This site on a DUF1687 domain-containing protein poses a mixed chemical problem: its largely helical surface sets nonpolar side chains among amides and charges of both signs. A binder has to cover the nonpolar patches without burying polar groups unpartnered.

Target: MFRFHKPLDTVTLFHKAGSPASMRVAALLKQVSAQATATATATEDQASDHSAQSAQQQQRAEFDLQITEDAPTPDQLKTILEYIGAPSVGAVIKGARTEAEALRTFKQKPDSFQWPLVVDWNNGRAAAGADESKILKMLNELNKEK

Starting antibody Fv: VH: QVQLQESGPGLVKPSETLSLTCTVSGFSLRIDRVHWVRQAPGKGLEWLGVILYLLPPTYNTPFTSRLTISVDTSKNQFSLKLSSVTAADTAVYYCARQEDLSLDHWGQGTLVTVSS VL: EIVLTQSPDFQSVTPKEKVTITCRASQSVENYLHWYQQKPDQSPKLLIKHASTLLSGIPSRFSGSGSGTDFTLTINSLEAEDAATYYCQQGLYEPNTFGQGTKLEIK

Structure prediction before any mutation:
């Protein structure tokens, strides 16, 4: 237990149990997390092996997956809206067209929050909805842009 | 620009295996899910299956015993193999890219005729 | 398997009239219902995703509505170029499924 726990990037799934859309995203993220862990382990074992370089260049680094059934806090929601960007606020809060409208709507009507939502806190990105390609694009868009 | 292009033989004999390839550009097969859909002459669209690189494919129920979908990311290709074909498998075959659980870009389609 | 039933199967329409096509799902697909246009000898073209989101470059006379099980595609002033077959599709469940199609012709 000692020294094997290191800080990882945190990816949060805001999950609605019983939603087929949310369940497919949970399954995807668990699979991606398991693959990232397996690759990290294999790369360490194969550090003296030439083949490890090719696998390492093409995969998401290991991350801590947090699945919560709680809606975001107001501070979390503000951060999520900043990450996803003004054109996409309506994908997070149903009917909202601006960040200010989204925050106000959520306070008055918490069920306006749209499930599922995936947040990559360390890289400042979010993906709304259940599309695997969109979520994977968000997770794999590392260190390309500053 | 996103592009998909189907290729393969247009004529296949009954009981043989139909093999098609979709060559893609403008997006990554490592990230995007890709689908096969077919359309028999004068009929509607029939979903065949989907694949994402490194994950198991999913097939439509009638095809689970005959259909194989695979990806070769180094060639920017994914493929379809349908074994034991009959005249009922005569169709235009499309490949398509997934976006927001929809199919936003399609290949132009290739007609495969199953005939002796 | 989710069955999508479109109505009508066929409609002959005068230009500039309003056209309504419905799609009913056998169980809820939430908002993961999409609409495609297919002209003769062409691939399907995505018009609307997530029930109501119009794709870039699609004319504003097209709109979509609905959620759950009942969905509608509307063309508000039909043009001659809109003669095509229209399909709904659900992407939430695998296997994905398509409606049987609605063919629109111009009178």

Binder residues carry the prefix VH or VL, and unprefixed residues belong to the target; numbering is sequential along each chain. All structures and binding effects are computed, not measured. The starting design serves as the first lead.

## Variant 1

Should I prioritize VL Tyr32Arg when choosing which binders to make?

Prediction: No; expected binding falls sharply. In CDR-L1, the tyrosine rests against Ala21 and Ala130 and hydrogen-bonds to the Ala130 backbone. A flexible cation probably suits these small nonpolar residues poorly, though the variant cannot be placed reliably enough to read its contacts.

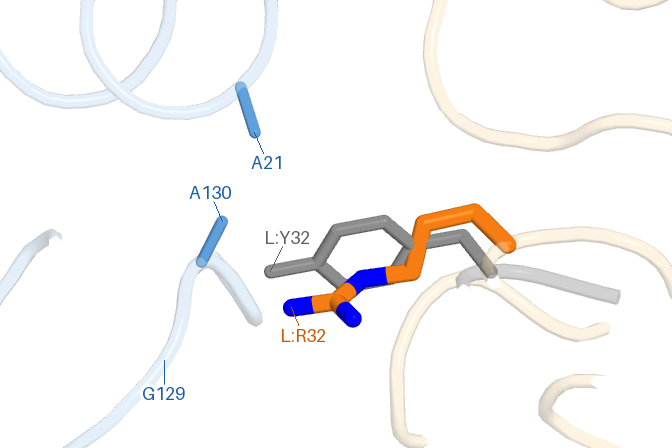
VL Tyr32Arg beside Ala21, Gly129 and Ala130, with the old side chain gray, the new one orange and target residues blue. Here and below, any dashes link polar atoms that lie close in one sampled model; some don't hold up in repeat predictions, and the text doesn't count them.

## Variant 2

Is VH Ile31Tyr favourable or unfavourable for binding?

Prediction: Strongly favourable. The CDR-H1 isoleucine lies against Leu136 and Lys137; tyrosine keeps both contacts and reaches Asn140. Its larger ring probably helps by covering more of this helix. This variant becomes the current lead.

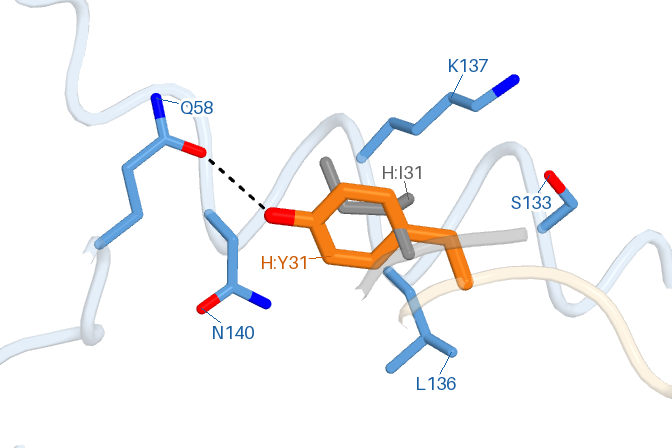
VH Ile31Tyr with Ser133, Leu136, Lys137 and Asn140.

## Variant 3

Do VH Asp32Ser and VH Leu54Gln together bind better or worse than the current lead?

Prediction: Better. Serine keeps the aspartate's hydrogen bond to Ser133 without its charge. In CDR-H2, where leucine only grazes Gln35, glutamine makes a backbone hydrogen bond with it and also bonds to Gln59. VH Tyr31 gains a backbone hydrogen bond to Ser133. The added polar pairing may explain the gain, but neither change can be credited alone. Both carry forward.

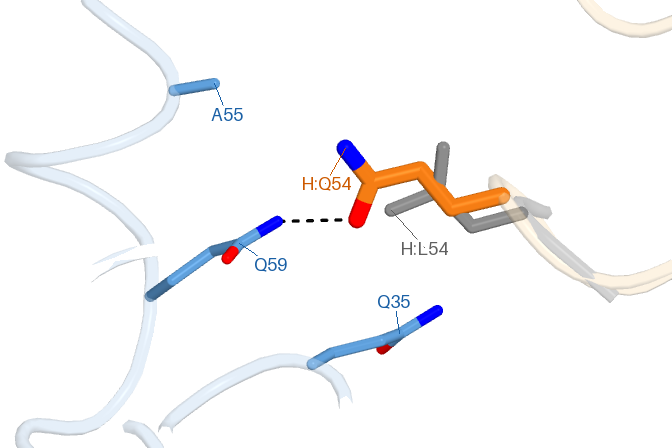
VH Leu54Gln with Gln35, Ala55 and Gln59.

## Variant 4

Does VL Tyr32Asp deserve priority?

Prediction: No; modelled binding drops steeply. The lead's tyrosine sits against Ala21, whereas the aspartate variant has no dependable docked arrangement. Putting a short carboxylate beside a methyl group plausibly sacrifices packing.

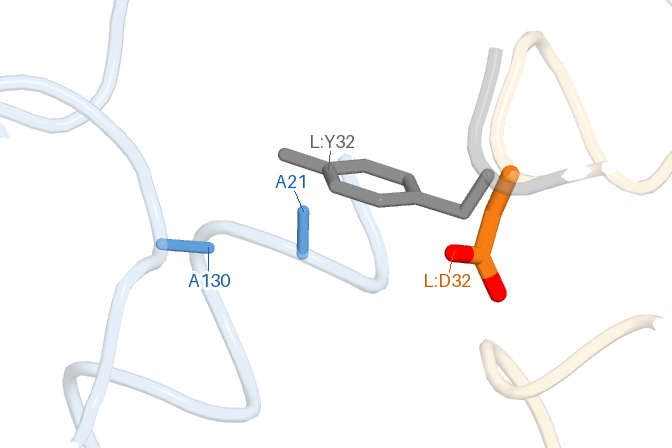
VL Tyr32Asp, overlaid on the lead's pose, near Ala21 and Ala130.

## Variant 5

Is pairing VH Tyr31Asn with VH Gln54His favourable or unfavourable?

Prediction: Strongly unfavourable. Asparagine retains the Ser133, Leu136 and Lys137 contacts but trades packing against Asn140 for a hydrogen bond. Histidine leans on Gln35, giving up the hydrogen bonds to Gln35 and Gln59. Reduced coverage, lost bonds or both could be responsible. The lead stands.

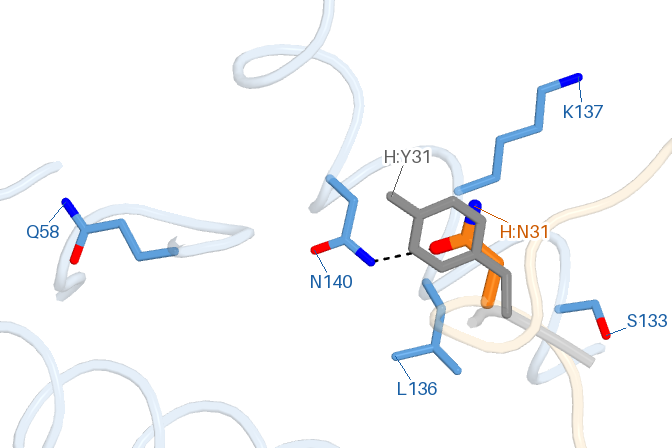
VH Tyr31Asn with Ser133, Leu136, Lys137 and Asn140.

## Variant 6

Does VH Leu55Phe leave binding better or worse?

Prediction: Better. This CDR-H2 leucine contacts Gln31, while phenylalanine spans both Gln31 and Leu28. The ring likely buries more nonpolar surface by reaching the target's leucine. The change joins the current lead.

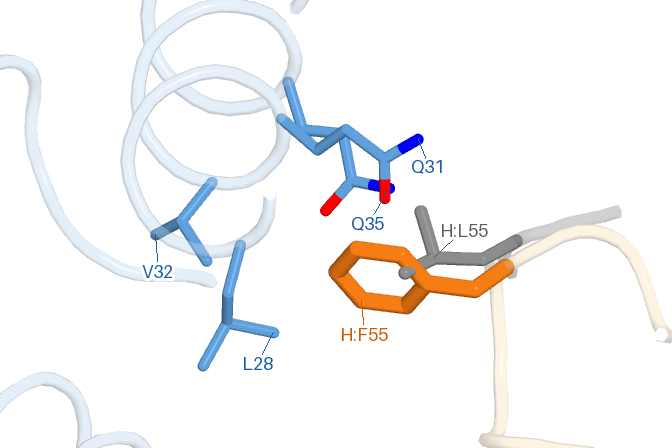
VH Leu55Phe with Leu28, Gln31, Val32 and Gln35.

## Variant 7

Should I prioritize VL Tyr32Ile?

Prediction: No; computed binding falls. Tyrosine's contact with Ala21 disappears, and isoleucine finds no lasting replacement. Hydrophobicity alone seems insufficient here without the right shape and reach.

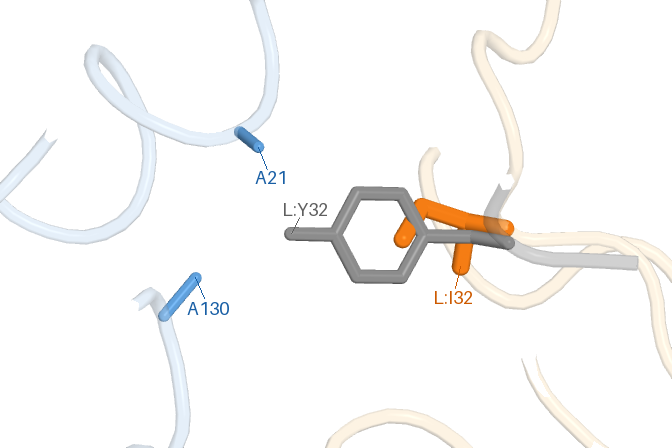
VL Tyr32Ile near Ala21 and Ala130.

## Variant 8

Is VH Leu101Gln favourable or unfavourable?

Prediction: Strongly unfavourable. The CDR-H3 leucine packs against Arg24. Glutamine instead hydrogen-bonds to the Ala130 backbone, and VH Gln98 loses its bond to Glu132. Despite its charge, arginine offers a hydrocarbon stretch for packing, and the new bond apparently cannot repay these losses.

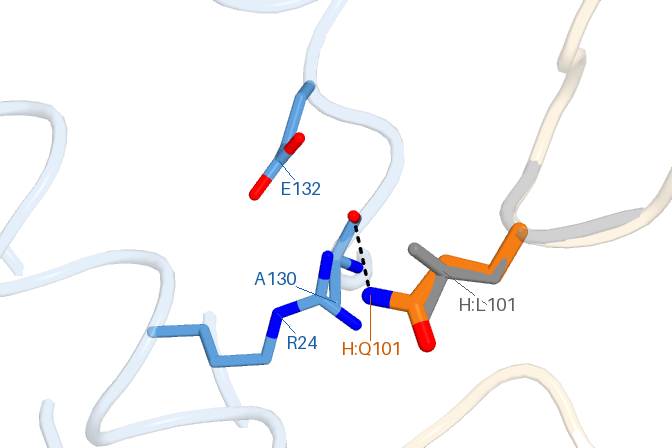
VH Leu101Gln with Arg24, Ala130 and Glu132.

## Variant 9

With VH Arg33His and VH Phe55Tyr, is binding better or worse than in the current lead?

Prediction: Much worse. Histidine touches Glu132 and Ser133 but lacks arginine's salt bridge to Glu132. Tyrosine keeps Gln31 while exchanging Leu28 for Leu136. VH Tyr31 loses its Ser133 and Leu136 contacts, and VH Gln54 its bond to Gln35. Gains in CDR-H3, including a salt bridge from VH Asp100 to Lys134, appear not to compensate. The two changes' effects cannot be separated.

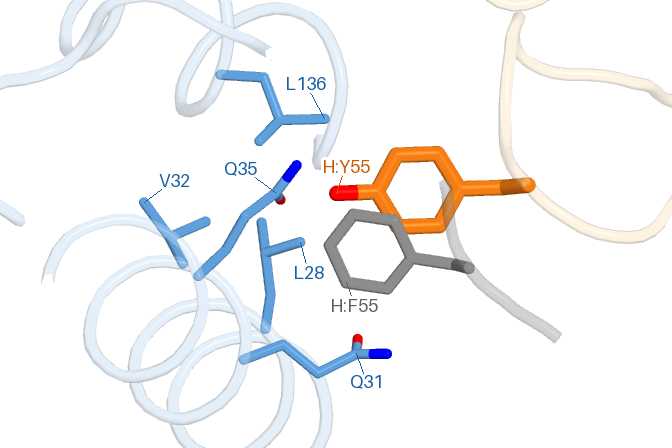
VH Phe55Tyr with Leu28, Gln31 and Leu136.

## Variant 10

Is VH Arg33Asp one to prioritize?

Prediction: No; expected binding falls sharply. Reversing this CDR-H1 charge removes possible repulsion from Arg24 but breaks the Glu132 salt bridge. Aspartate bonds to Ser133 and sits near the likewise negative Asp131. The binder shifts, separating VH Leu52 from Leu136 and VH Phe55 from Leu28 as other contacts form. This acidic patch seems to prefer a positive partner.

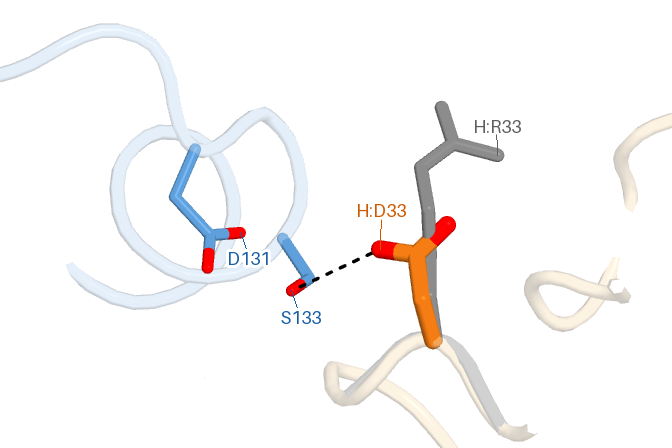
VH Arg33Asp near Asp131 and Ser133, with the lead overlaid on the new pose.

## Variant 11

Is VH Phe27Lys favourable or unfavourable?

Prediction: Strongly unfavourable. Neither side chain holds a steady contact with the target, and the variant even gains polar contacts elsewhere, so the interface does not explain the result. Phenylalanine may support the shape of CDR-H1 from within.

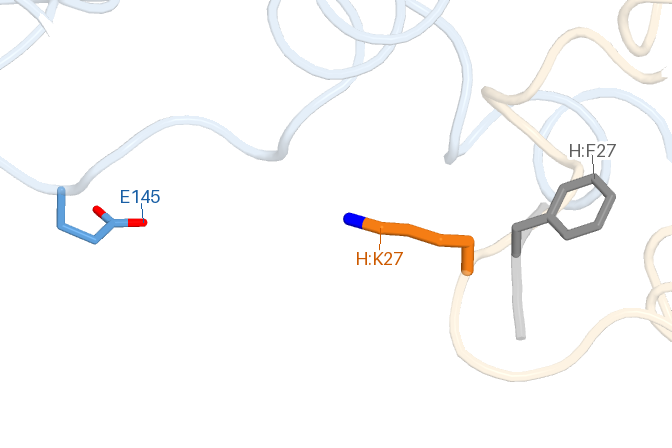
VH Phe27Lys with Glu145.

## Variant 12

Does VL Glu30Asn leave binding better or worse?

Prediction: Worse. The CDR-L1 glutamate brushes Ser19, Pro20 and Ala21. The shorter, neutral asparagine makes no persistent contact, although VH Phe55 picks up Gln35. Reach or charge may matter, but such light contacts offer only a weak explanation.

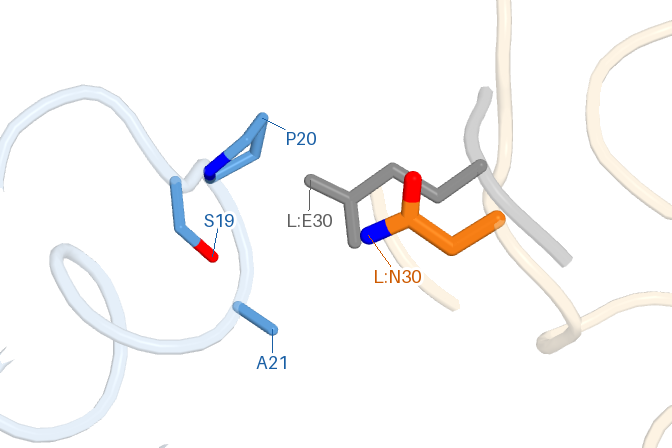
VL Glu30Asn near Ser19, Pro20 and Ala21.

## Variant 13

Should I prioritize VH Tyr31Trp combined with VH Gln54Phe?

Prediction: No; modelled binding is far weaker. Tryptophan keeps the same partners as tyrosine, while phenylalanine merely skims Gln35 and loses the backbone hydrogen bond. That casts suspicion on VH Gln54Phe, but a cost from the bulkier tryptophan cannot be excluded.

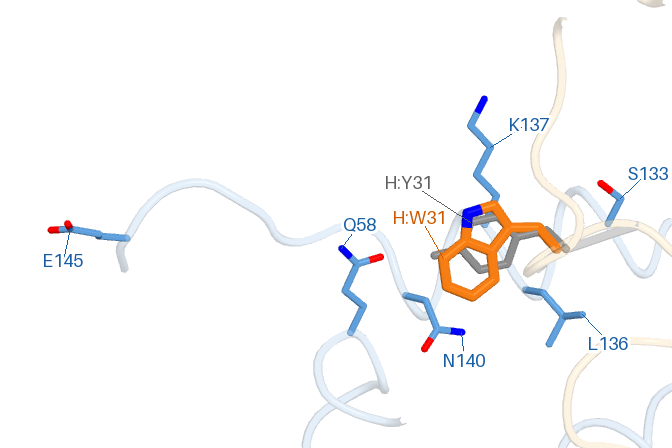
VH Tyr31Trp with Ser133, Leu136, Lys137 and Asn140.

## Variant 14

Are VH Tyr31Val and VH Leu101Asn together favourable or unfavourable?

Prediction: Unfavourable. Valine holds Leu136 and Lys137 but loses Asn140 and the Ser133 bond, and asparagine scarcely reaches Arg24, leucine's packing partner. Hydrogen bonds from VH Gln54 to Gln35 and VH Gln98 to Glu132 also vanish. Thinner packing at either position could contribute.

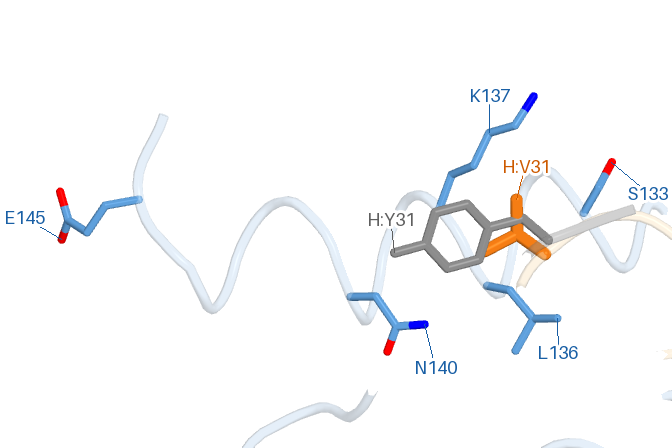
VH Tyr31Val with Ser133, Leu136, Lys137 and Asn140.

## Variant 15

Does VL Tyr32Trp bind better or worse than the current lead?

Prediction: Much worse. Tryptophan keeps Ala21 and adds Ala130, and VH Tyr31 reaches Glu141. However, VL Leu92 loses its backbone hydrogen bond to Arg24, and VH Gln98 its bond to Glu132. The larger ring may win its extra contact by displacing neighbours.

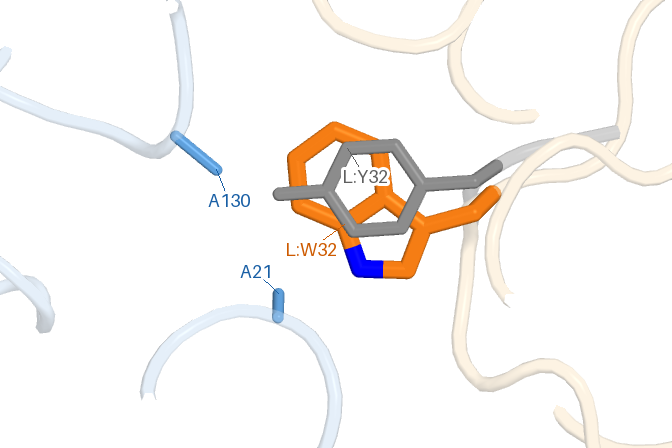
VL Tyr32Trp beside Ala21 and Ala130.

## Variant 16

Is there reason to prioritize VH Ser28Ile?

Prediction: No particular reason; computed binding is about unchanged. The CDR-H1 serine has no stable target contact, and isoleucine only grazes Lys137 and Glu141, probably burying too little to matter. The lead keeps its serine.

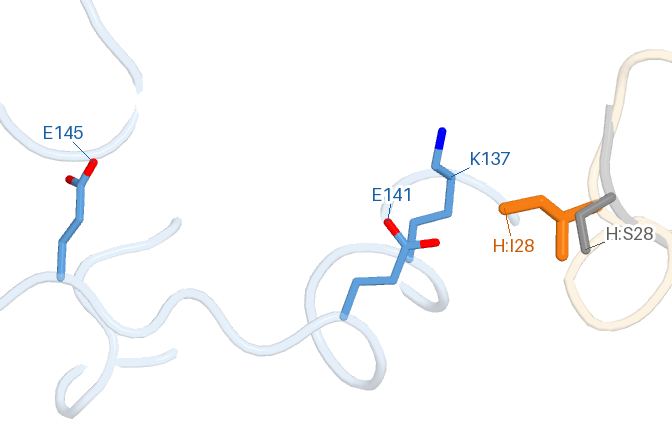
VH Ser28Ile near Lys137, Glu141 and Glu145.

## What this target wants

The best design overall is variant 6, carrying VH Ile31Tyr, VH Asp32Ser, VH Leu54Gln and VH Leu55Phe. It is predicted to bind far better than the start, with a confidently modelled interface.

Final design: VH: QVQLQESGPGLVKPSETLSLTCTVSGFSLRYSRVHWVRQAPGKGLEWLGVILYQFPPTYNTPFTSRLTISVDTSKNQFSLKLSSVTAADTAVYYCARQEDLSLDHWGQGTLVTVSS VL: EIVLTQSPDFQSVTPKEKVTITCRASQSVENYLHWYQQKPDQSPKLLIKHASTLLSGIPSRFSGSGSGTDFTLTINSLEAEDAATYYCQQGLYEPNTFGQGTKLEIK

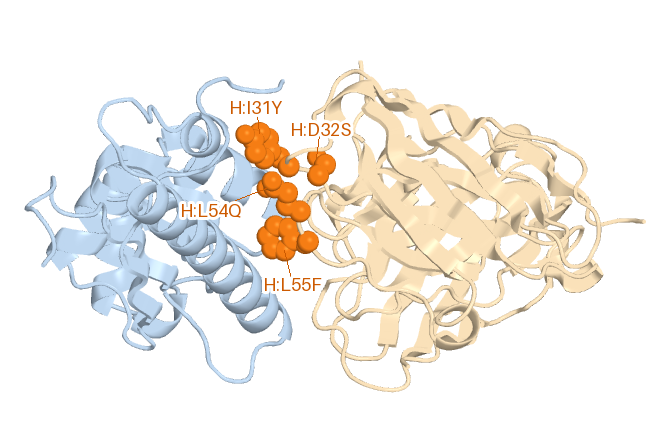
The final complex, with the target pale blue, the binder pale orange and side chains that differ from the start as orange spheres.

The predictions favour aromatic rings that extend packing along the helices: VH Tyr31 across Leu136, Lys137 and Asn140, and VH Phe55 against Leu28 and Gln31. They also favour neutral polar residues, VH Ser32 by Ser133 and VH Gln54 by Gln35, though that gain is shown only for the pair.

They support keeping a positive VH Arg33 opposite Glu132, a nonpolar VH Leu101 against Arg24, and VL Tyr32 on Ala21, where charged, branched and larger replacements all fare worse. VH Leu52 on Leu136, VL Leu92 and VL Tyr93 on Pro20, and the salt bridge from VL Glu94 to Arg24 also form part of the modelled interface, but remain untested.

The predictions argue against placing an acid at VH position 33, trading packing for an isolated hydrogen bond, or assuming that residues with little target contact, such as VH Phe27 and VL Glu30, are free to change.